Scientist: The target is a bacterial OB-fold nucleic acid binding protein of the tRNA/helicase type, or one domain of it: MSTTVTGTIQRSDMGAGAWALTADDGTTYELHNAPKELLQPGKKVKVTGQIREDVMTIAMIGPVLEVRSFEPVSD

The starting antibody Fv is: VH: EVQLQQSGPELEKPGASVKISCKASGYTSTNSTDNWVKQSNGKSLEWIGNIDPESGGASYNQKFKGRATLTVDKSSSTAYMQLKSLTSEDSAVYYCARMELDEVLEFYWGQGTTLTVSS VL: DIQMTQSPASLSASVGETVTITCRASKNILKILAWYQQKQGKSPQLLVYNANKLKEGVPSRFSGSGSGTQFSLKINSLQPEDFGSYYCQHLFNKPLTFGGGTKLEIK

In silico complex, binder last:
Amino acid sequence: MSTTVTGTIQRSDMGAGAWALTADDGTTYELHNAPKELLQPGKKVKVTGQIREDVMTIAMIGPVLEVRSFEPVSD
Amino acid sequence: EVQLQQSGPELEKPGASVKISCKASGYTSTNSTDNWVKQSNGKSLEWIGNIDPESGGASYNQKFKGRATLTVDKSSSTAYMQLKSLTSEDSAVYYCARMELDEVLEFYWGQGTTLTVSS
Amino acid sequence: DIQMTQSPASLSASVGETVTITCRASKNILKILAWYQQKQGKSPQLLVYNANKLKEGVPSRFSGSGSGTQFSLKINSLQPEDFGSYYCQHLFNKPLTFGGGTKLEIK
């Protein structure tokens, strides 16, 4: 099931520097398969992908979002 | 399989500090964290924090932030938890637990370290 | 922080009975929940992860279920070695909080 999440890119200081998306509703997702263009701290984006409901990671950021595509959000 | 050996019981006075060790032996995964858990009155479990034994990156439960410090010594495969400004509320059993994630989740627990804080 | 409300706090049952322990999360944690067993005088041990996945070596009479905010651990046909305490813990985000525990005693 595809979902769209709008939020801000952040880097986590756990799990060897995992990347996260903090959604506007406060939920934080760990990003998987994110293209390098997406990985910019503070970037506001709209990410389309799949939430992996039963996947755990060592970083313990929150649910995993497998990225399919993204588009920037203008300031 | 990982085995965790914790340091022995501690008896301390209020206001003191304590440092508990947790030595890992056996095969370990690089995709792991060392977690610290407090058990009060033989029942309540509280997560104190965890640390990545490779990077040394640590995270803390806000309840313990500023009083607990997690560190690792990679050369001896030993994790440490230091707890300062002790009060009687800190009397508990403290566990280290290694979480390893290699396709499946594994948790390996130390035997526990009893801390008694009394006047 | 996500609070885990575990019930019942204690439970008496006989060998051969089936029991169910529940945990409720204050926020949707998907299926990112673990169950532990702690026998008297011992460290906790992992039973179930990802809500319904049995750790290798755990007897099949144990099963986990649920998602979102409601989770259950079921023990079919209790054995003498099953008496002890049980805890849930979410692994969704930090802090990784535990439920209050369920003490399972022999009737």
């Amino acid at each position: 099931m595809s979902t769209t999440v709008t939020g801000t890119i952040q880097r986590s200081d756990m799990g060897a520097g995992a990347w996260a998306l903090t959604a506007d509703d406060g939920t934080t997702y760990e990003l998987h398969n994110a293209p390098k263009e997406l990985l910019q701290p503070g970037k506001k984006v709209k990410v389309t992908g799949q939430i992996r409901e039963d996947v755990m990671t060592i970083a313990m950021i929150g649910p995993v979002l497998e990225v399919r595509s993204f588009e920037p959000v203008s300031d | 399989e990982v085995q965790l050996q914790q340091s022995g019981p501690e008896l301390e006075k209020p206001g003191a500090s304590v440092k508990i060790s947790c030595k890992a032996s056996g095969y370990t995964s690089t995709n792991s964290t060392d977690n610290w858990v407090k058990q009060s009155n033989g029942k309540s479990l509280e997560w104190i924090g965890n640390i990545d034994p490779e990077s040394g990156g640590a995270s803390y439960n806000q309840k313990f932030k500023g009083r607990a410090t997690l560190t690792v010594d990679k050369s001896s495969s030993t994790a440490y938890m230091q707890l300062k400004s002790l009060t009687s509320e800190d009397s508990a059993v403290y566990y280290c637990a290694r979480m390893e994630l290699d396709e499946v989740l594994e948790f390996y627990w130390g035997q526990g370290t009893t801390l008694t804080v009394s006047s | 922080d996500i609070q885990m409300t575990q019930s019942p706090a204690s439970l008496s049952a006989s060998v051969g009975e089936t029991v169910t322990i529940t945990c409720r999360a204050s926020k949707n944690i998907l299926k990112i929940l673990a169950w532990y067993q702690q026998k008297q005088g011992k460290s906790p041990q992992l039973l179930v992860y990802n809500a319904n996945k049995l750790k290798e070596g755990v007897p099949s009479r144990f099963s986990g279920s649920g998602s979102g905010t409601q989770f259950s651990l079921k023990i079919n046909s209790l054995q003498p070695e099953d008496f002890g305490s049980y805890y849930c813990q979410h692994l969704f985000n930090k802090p990784l909080t535990f439920g209050g525990g369920t003490k399972l005693e022999i009737k």

Which site are we discussing?

Colleague: Mostly two target loops, Asp13 to Gly17 and Glu53 to Pro63, with nearby strand residues including Arg11, Thr27 and Thr28. Every structure and effect here is computed from a model of the interface, not measured. HC and LC are the heavy and light chains, each numbered sequentially. The starting design is our incumbent, and the model cannot place it reliably, so its contacts are unknown.

Scientist: What does HC p.Leu101Val do in CDR-H3?

Colleague: It ranks lower. The complex remains uncertain, so no contact explains the drop.

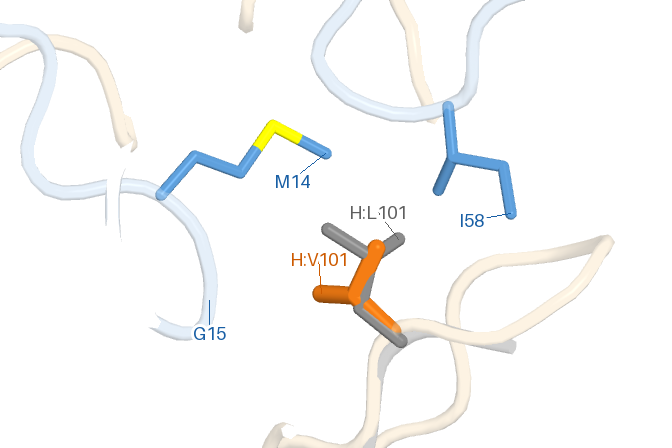
HC p.Leu101Val near target Met14, Gly15 and Ile58, with the old binder overlaid on the new pose, the old side chain gray, the new orange and the target blue. Here and below, any dashes link polar atoms that lie close in one sampled model; only those that persist from model to model count as bonds in the text.

Scientist: How about HC p.Asp52Met in CDR-H2, HC p.Leu101Ile, and LC p.Lys53Asn in CDR-L2?

Colleague: The set is predicted to be harmless, but brings no gain. HC Met52 lies against target Met14, Ala16 and Ile58, and HC Ile101 against Met56, Thr57 and Ile58. LC Asn53 has no lasting contact. The incumbent stays.

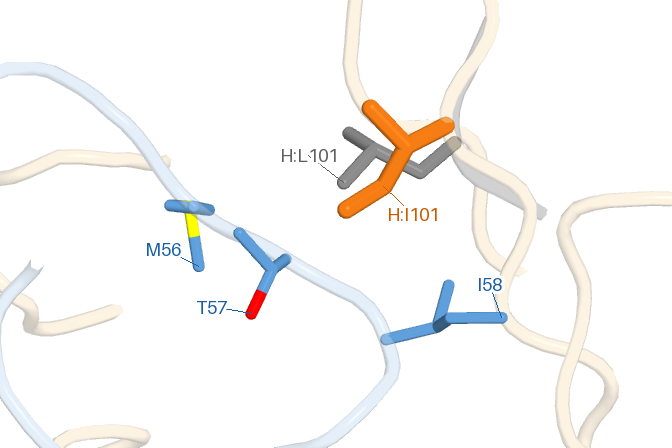
HC p.Leu101Ile with target Met56, Thr57 and Ile58.

Scientist: And LC p.Phe92Ser with LC p.Lys94Met, both in CDR-L3?

Colleague: The rank is about level, and the placement still unresolved. Neither swap is kept.

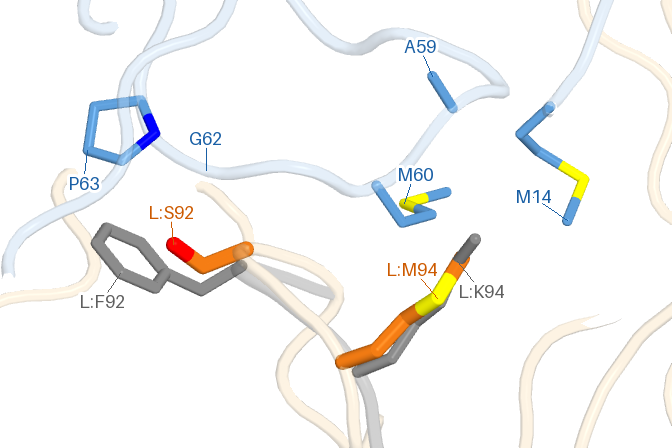
LC p.Phe92Ser and p.Lys94Met with target Met14, Ala59, Met60, Gly62 and Pro63.

Scientist: What about LC p.Lys94Ile alone?

Colleague: It is predicted to be neutral. A hydrophobic side chain there does not settle the complex, and the lysine remains.

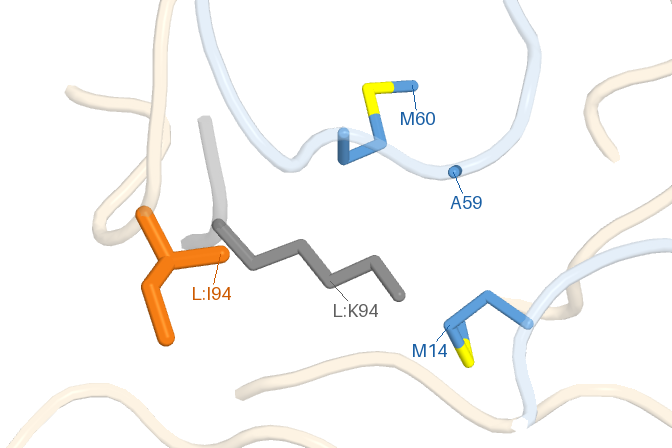
LC p.Lys94Ile with target Met14, Ala59 and Met60.

Scientist: Suppose HC p.Gly57Asp in CDR-H2 joins LC p.Asn93Ser and LC p.Lys94Tyr?

Colleague: That variant underperforms in silico. With three swaps and no dependable structure, the cause is unclear.

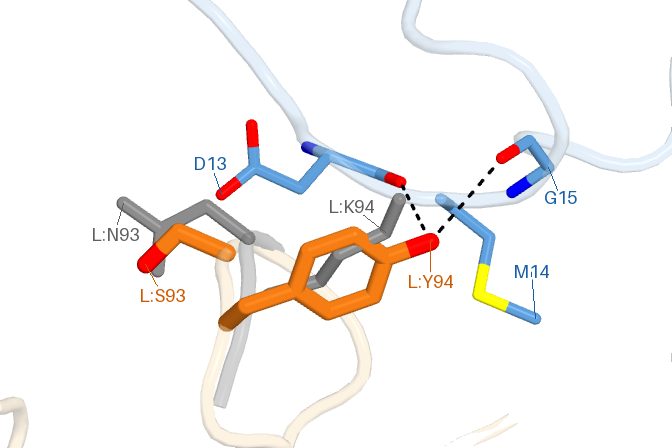
LC p.Lys94Tyr and p.Asn93Ser near target Asp13, Met14 and Gly15, with the old binder overlaid on the new pose.

Scientist: How does HC p.Leu101Phe fare with LC p.Leu96Asp in CDR-L3?

Colleague: The pair is predicted to be harmful. Again there are no trustworthy contacts to interpret, and the starting design stands.

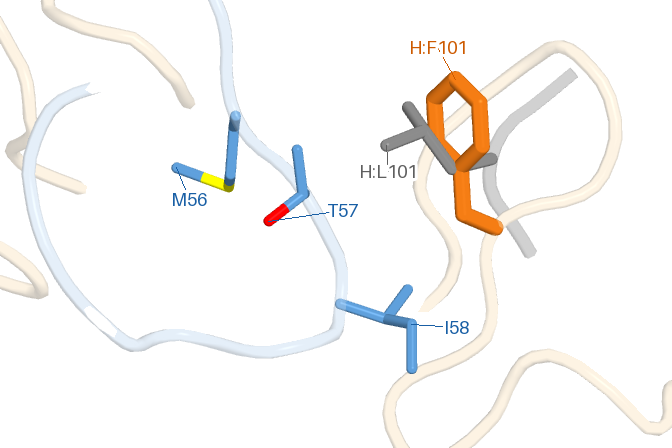
HC p.Leu101Phe with target Met56, Thr57 and Ile58.

Scientist: What happens with HC p.Asp52Ser?

Colleague: It ranks higher and becomes the incumbent, with a defined pose. HC Ser52 rests against target Met14 and hydrogen bonds to the Gly15 backbone. A small, uncharged side chain probably sits more comfortably than a carboxylate so near this loop, which carries its own negative charge at Asp13.

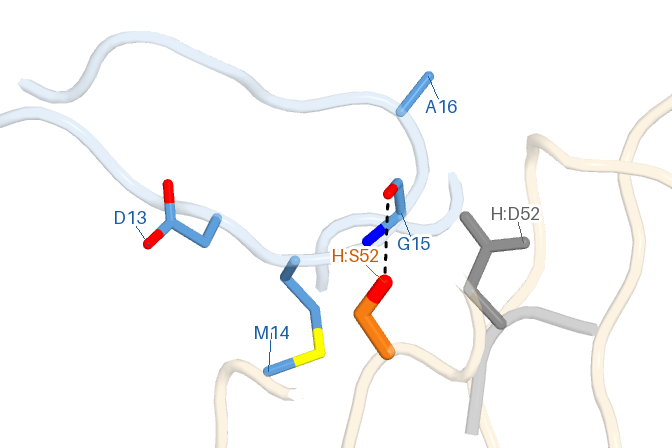
HC p.Asp52Ser with target Asp13, Met14, Gly15 and Ala16.

Scientist: In that incumbent, HC Leu101 contacts target Met56, Thr57 and Ile58, and LC Ile32 in CDR-L1 contacts Pro63. What of HC p.Leu101Met plus LC p.Ile32Leu?

Colleague: They outperform it in silico, and both carry forward. HC Met101 keeps target Met56 and Ile58, while LC Leu32 keeps Pro63. HC Met99 now reaches Met56, though LC Phe92 loses a backbone hydrogen bond with Gly62. Flexible methionine may mould better to this hydrophobic loop, but neither swap can be credited separately.

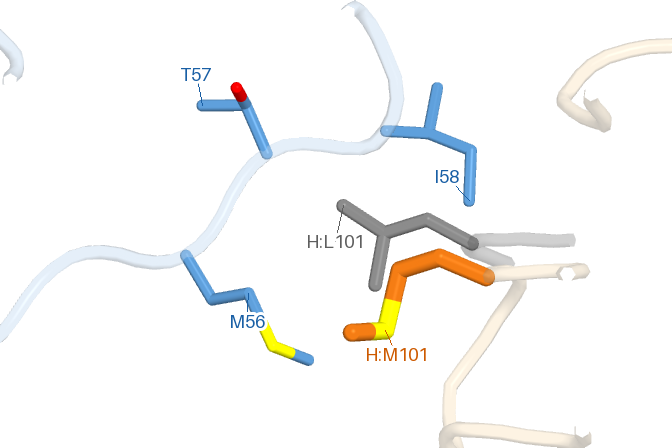
HC p.Leu101Met with target Met56, Thr57 and Ile58.

Scientist: LC Lys94 only grazes target Met60. What does LC p.Lys94Gln do?

Colleague: It is predicted to be helpful, and is kept. The glutamine hydrogen bonds to the Met60 backbone, something the methionine and isoleucine side chains tried earlier are ill suited to do. That bond may outweigh two losses: HC Thr33's contact with target Met14, and LC Asn93's hydrogen bond to Thr28.

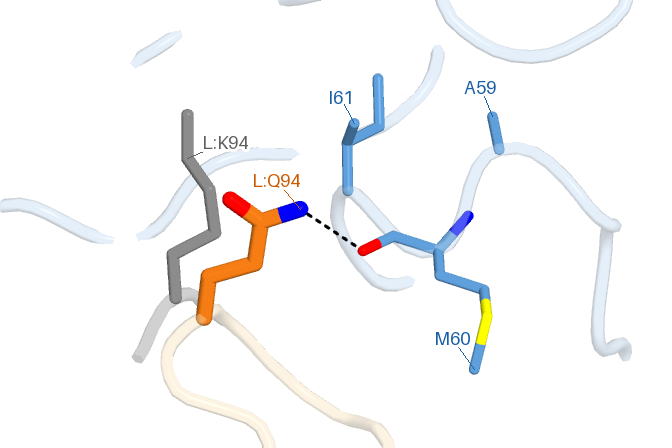
LC p.Lys94Gln with target Ala59, Met60 and Ile61.

Scientist: HC Ser55 in CDR-H2 hydrogen bonds to the target Asp13 backbone, and LC Leu91 in CDR-L3 touches Met56. How do HC p.Ser55Arg and LC p.Leu91Phe compare?

Colleague: The variant ranks higher and takes over. HC Arg55 lies along target Asp13 and Ala16 and forms a salt bridge with Asp13, despite nearing the like-charged Arg11. LC Phe91 spans Met56 and Met60. HC Asn35 also gains Met60, and HC Ser52 gains Gly15. Charge pairing, broader hydrophobic cover or both could be responsible.

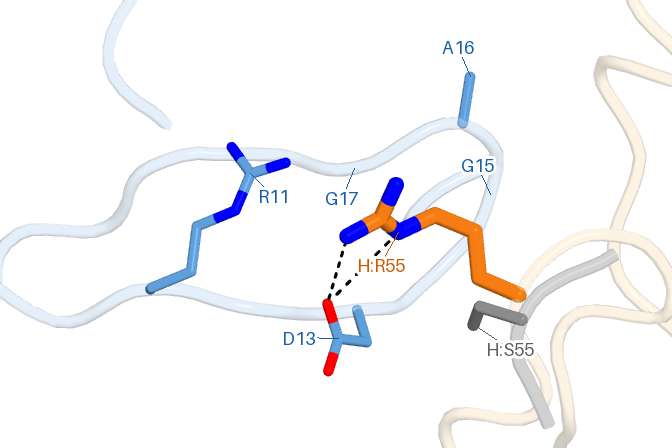
HC p.Ser55Arg with target Arg11, Asp13, Gly15, Ala16 and Gly17.

Scientist: LC Phe92 sits against target Thr27 and Pro63. What about LC p.Phe92Tyr?

Colleague: Here it is predicted to be harmless. The ring keeps both neighbours, and the hydroxyl finds no evident partner. With nothing gained, phenylalanine stays.

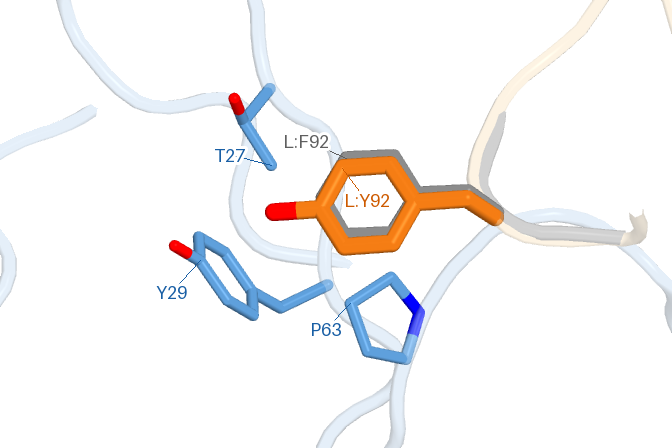
LC p.Phe92Tyr with target Thr27, Tyr29 and Pro63.

Scientist: Take that same LC p.Phe92Tyr with HC p.Thr33Tyr, HC p.Ile51Val and LC p.Leu32Phe. Beforehand, HC Thr33 in CDR-H1 hydrogen bonds to the target Ile58 backbone, HC Ile51 brushes Met14, and LC Leu32 contacts Asp54 and Pro63.

Colleague: This ranks far lower. HC Tyr33 touches target Met14, Gly15, Ile58 and Ala59, with hydrogen bonds to the Gly15 and Ala16 backbone instead of Ile58. HC Ser52 loses its Met14 contact and Gly15 bond, and HC Val51 has no stable contact. LC Phe32 trades Asp54 for Glu53 and Val55, and LC Tyr92 loses Thr27. The bulky rings may displace better interactions, though no single swap can be blamed. New contacts alone do not make a better design.

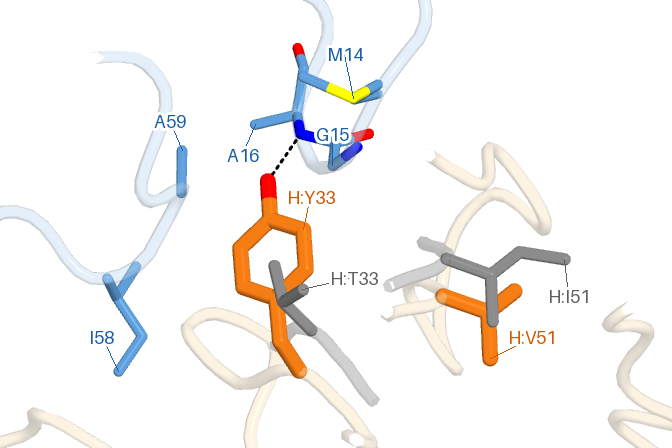
HC p.Thr33Tyr and p.Ile51Val with target Met14, Gly15, Ala16, Ile58 and Ala59.

Scientist: And HC p.Thr33Asn with HC p.Met99Tyr and HC p.Glu103Asp? Thr33 has that backbone bond. In CDR-H3, Met99 touches target Met56, Ile58 and Met60, while Glu103 has no regular partner.

Colleague: The trio outperforms the incumbent in silico and replaces it. HC Asn33 preserves the bond and also nestles against target Ile58. HC Tyr99 keeps the methionine's partners, HC Asp103 stays clear, and HC Asn35 loses Met60. A snugger fit around Ile58 is plausible, but the contributions cannot be separated.

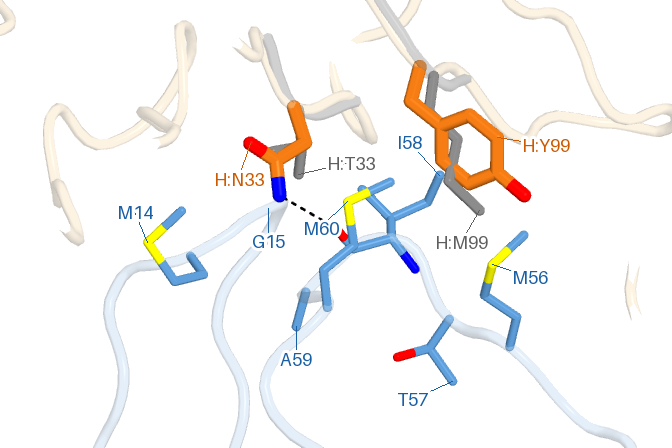
HC p.Met99Tyr and p.Thr33Asn with target Met14, Gly15 and Met56 through Met60.

Scientist: LC Phe92 still touches target Thr27 and Pro63. What does LC p.Phe92Tyr do in this background?

Colleague: Now it is predicted to be harmful, and is dropped. The tyrosine keeps Pro63 but loses Thr27, although HC Asn31 gains contact and a backbone hydrogen bond with target Ala16. Perhaps the hydroxyl is tolerated only when the surrounding fit leaves it room.

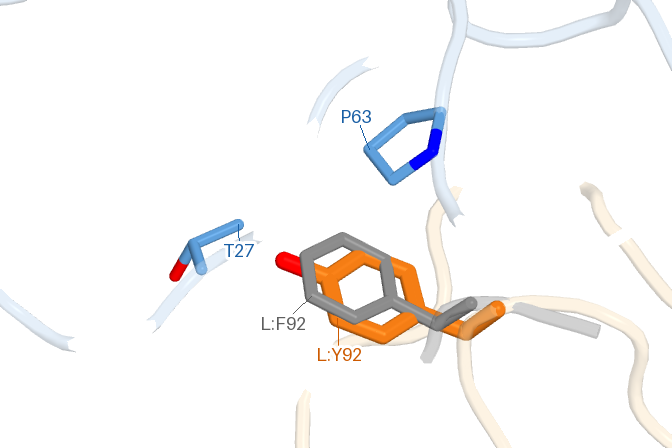
LC p.Phe92Tyr with target Thr27 and Pro63.

Scientist: Consider the reversions HC p.Ser52Asp, HC p.Arg55Ser, HC p.Tyr99Met and LC p.Gln94Lys. The outgoing residues hold target Met14 and Gly15, the Asp13 salt bridge, the hydrophobic patch around Ile58, and the Met60 backbone, respectively.

Colleague: That variant underperforms by a wide margin in silico. HC Ser55 offers only a backbone bond to target Asp13, HC Met99 misses Met56, and LC Lys94 touches Met60 without hydrogen bonding. LC Asn93 loses its bonds to the Thr28 and Ile61 backbone. HC Asp52 still bonds to Gly15, so that bond alone does not explain serine's earlier advantage. The losses probably add up, and the incumbent stays.

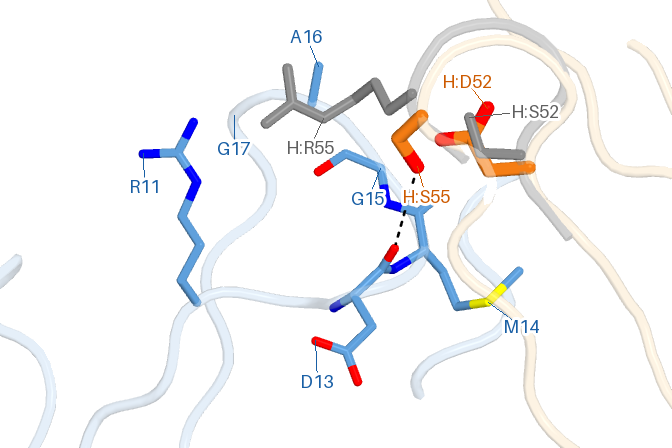
HC p.Arg55Ser and p.Ser52Asp with target Arg11 and Asp13 through Gly17.

Scientist: What about HC p.Ser32His, p.Ala58Thr, p.Glu106Arg and p.Phe107Val? HC Ser32 skims target Gly15 and Ile58, HC Ala58 skims Met14, and the two CDR-H3 residues make no consistent contact.

Colleague: Together they are predicted to be helpful, and all are kept. HC His32 just reaches target Ile58, HC Thr58 just reaches Met14, and the other two remain uninvolved. Elsewhere, HC Asn33 gains target Met60, HC Glu54 gains Ala16 and HC Met101 gains Met56, while LC Asn50 loses a bond to the Met56 backbone. The swapped residues' own contacts do not explain the result, so the effect may be indirect, through loop shape.

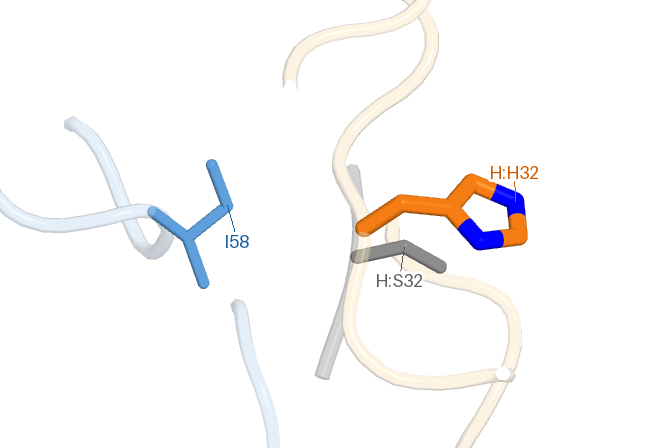
HC p.Ser32His with target Ile58.

Scientist: Which design is best overall?

Colleague: That last variant ranks far higher than the start and has a confidently predicted interface: VH: EVQLQQSGPELEKPGASVKISCKASGYTSTNHNDNWVKQSNGKSLEWIGNISPERGGTSYNQKFKGRATLTVDKSSSTAYMQLKSLTSEDSAVYYCARYEMDDVLRVYWGQGTTLTVSS VL: DIQMTQSPASLSASVGETVTITCRASKNILKLLAWYQQKQGKSPQLLVYNANKLKEGVPSRFSGSGSGTQFSLKINSLQPEDFGSYYCQHFFNQPLTFGGGTKLEIK

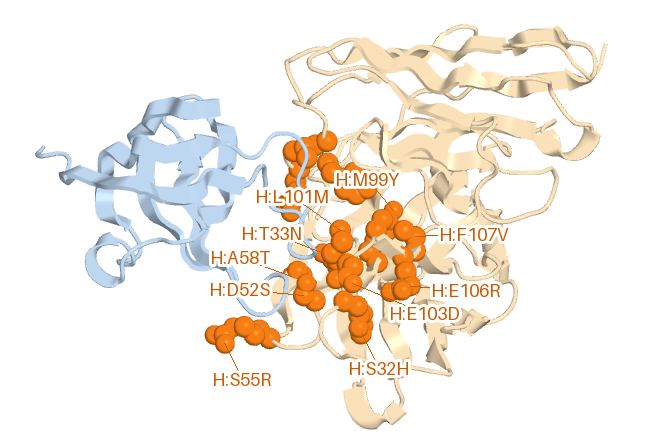
The whole final complex, with the target pale blue, the binder pale orange and side chains that differ from the start as orange spheres.

Scientist: So what does this target want from a binder?

Colleague: The predictions favor hydrophobic cover for target Met56 and Met60, from HC Tyr99, Met101 and Leu105 and LC Phe91 and Leu96, and for Pro63, from LC Leu30, Leu32 and Phe92. Around that, they favor neutral polar side chains that bond to the target backbone: HC Ser52 to Gly15, HC Asn33 to Ile58, LC Gln94 to Met60, LC Asn93 to Thr28 and Ile61, and LC Asn50 to Asp54. HC Arg55 supplies a positive charge for target Asp13.

They disfavor aspartate at HC 52, valine at HC 101 and lysine at LC 94, and tyrosine at LC 92 is neutral at best. Large rings at HC 33 and LC 32 also look risky, though they appear only together and alongside other swaps.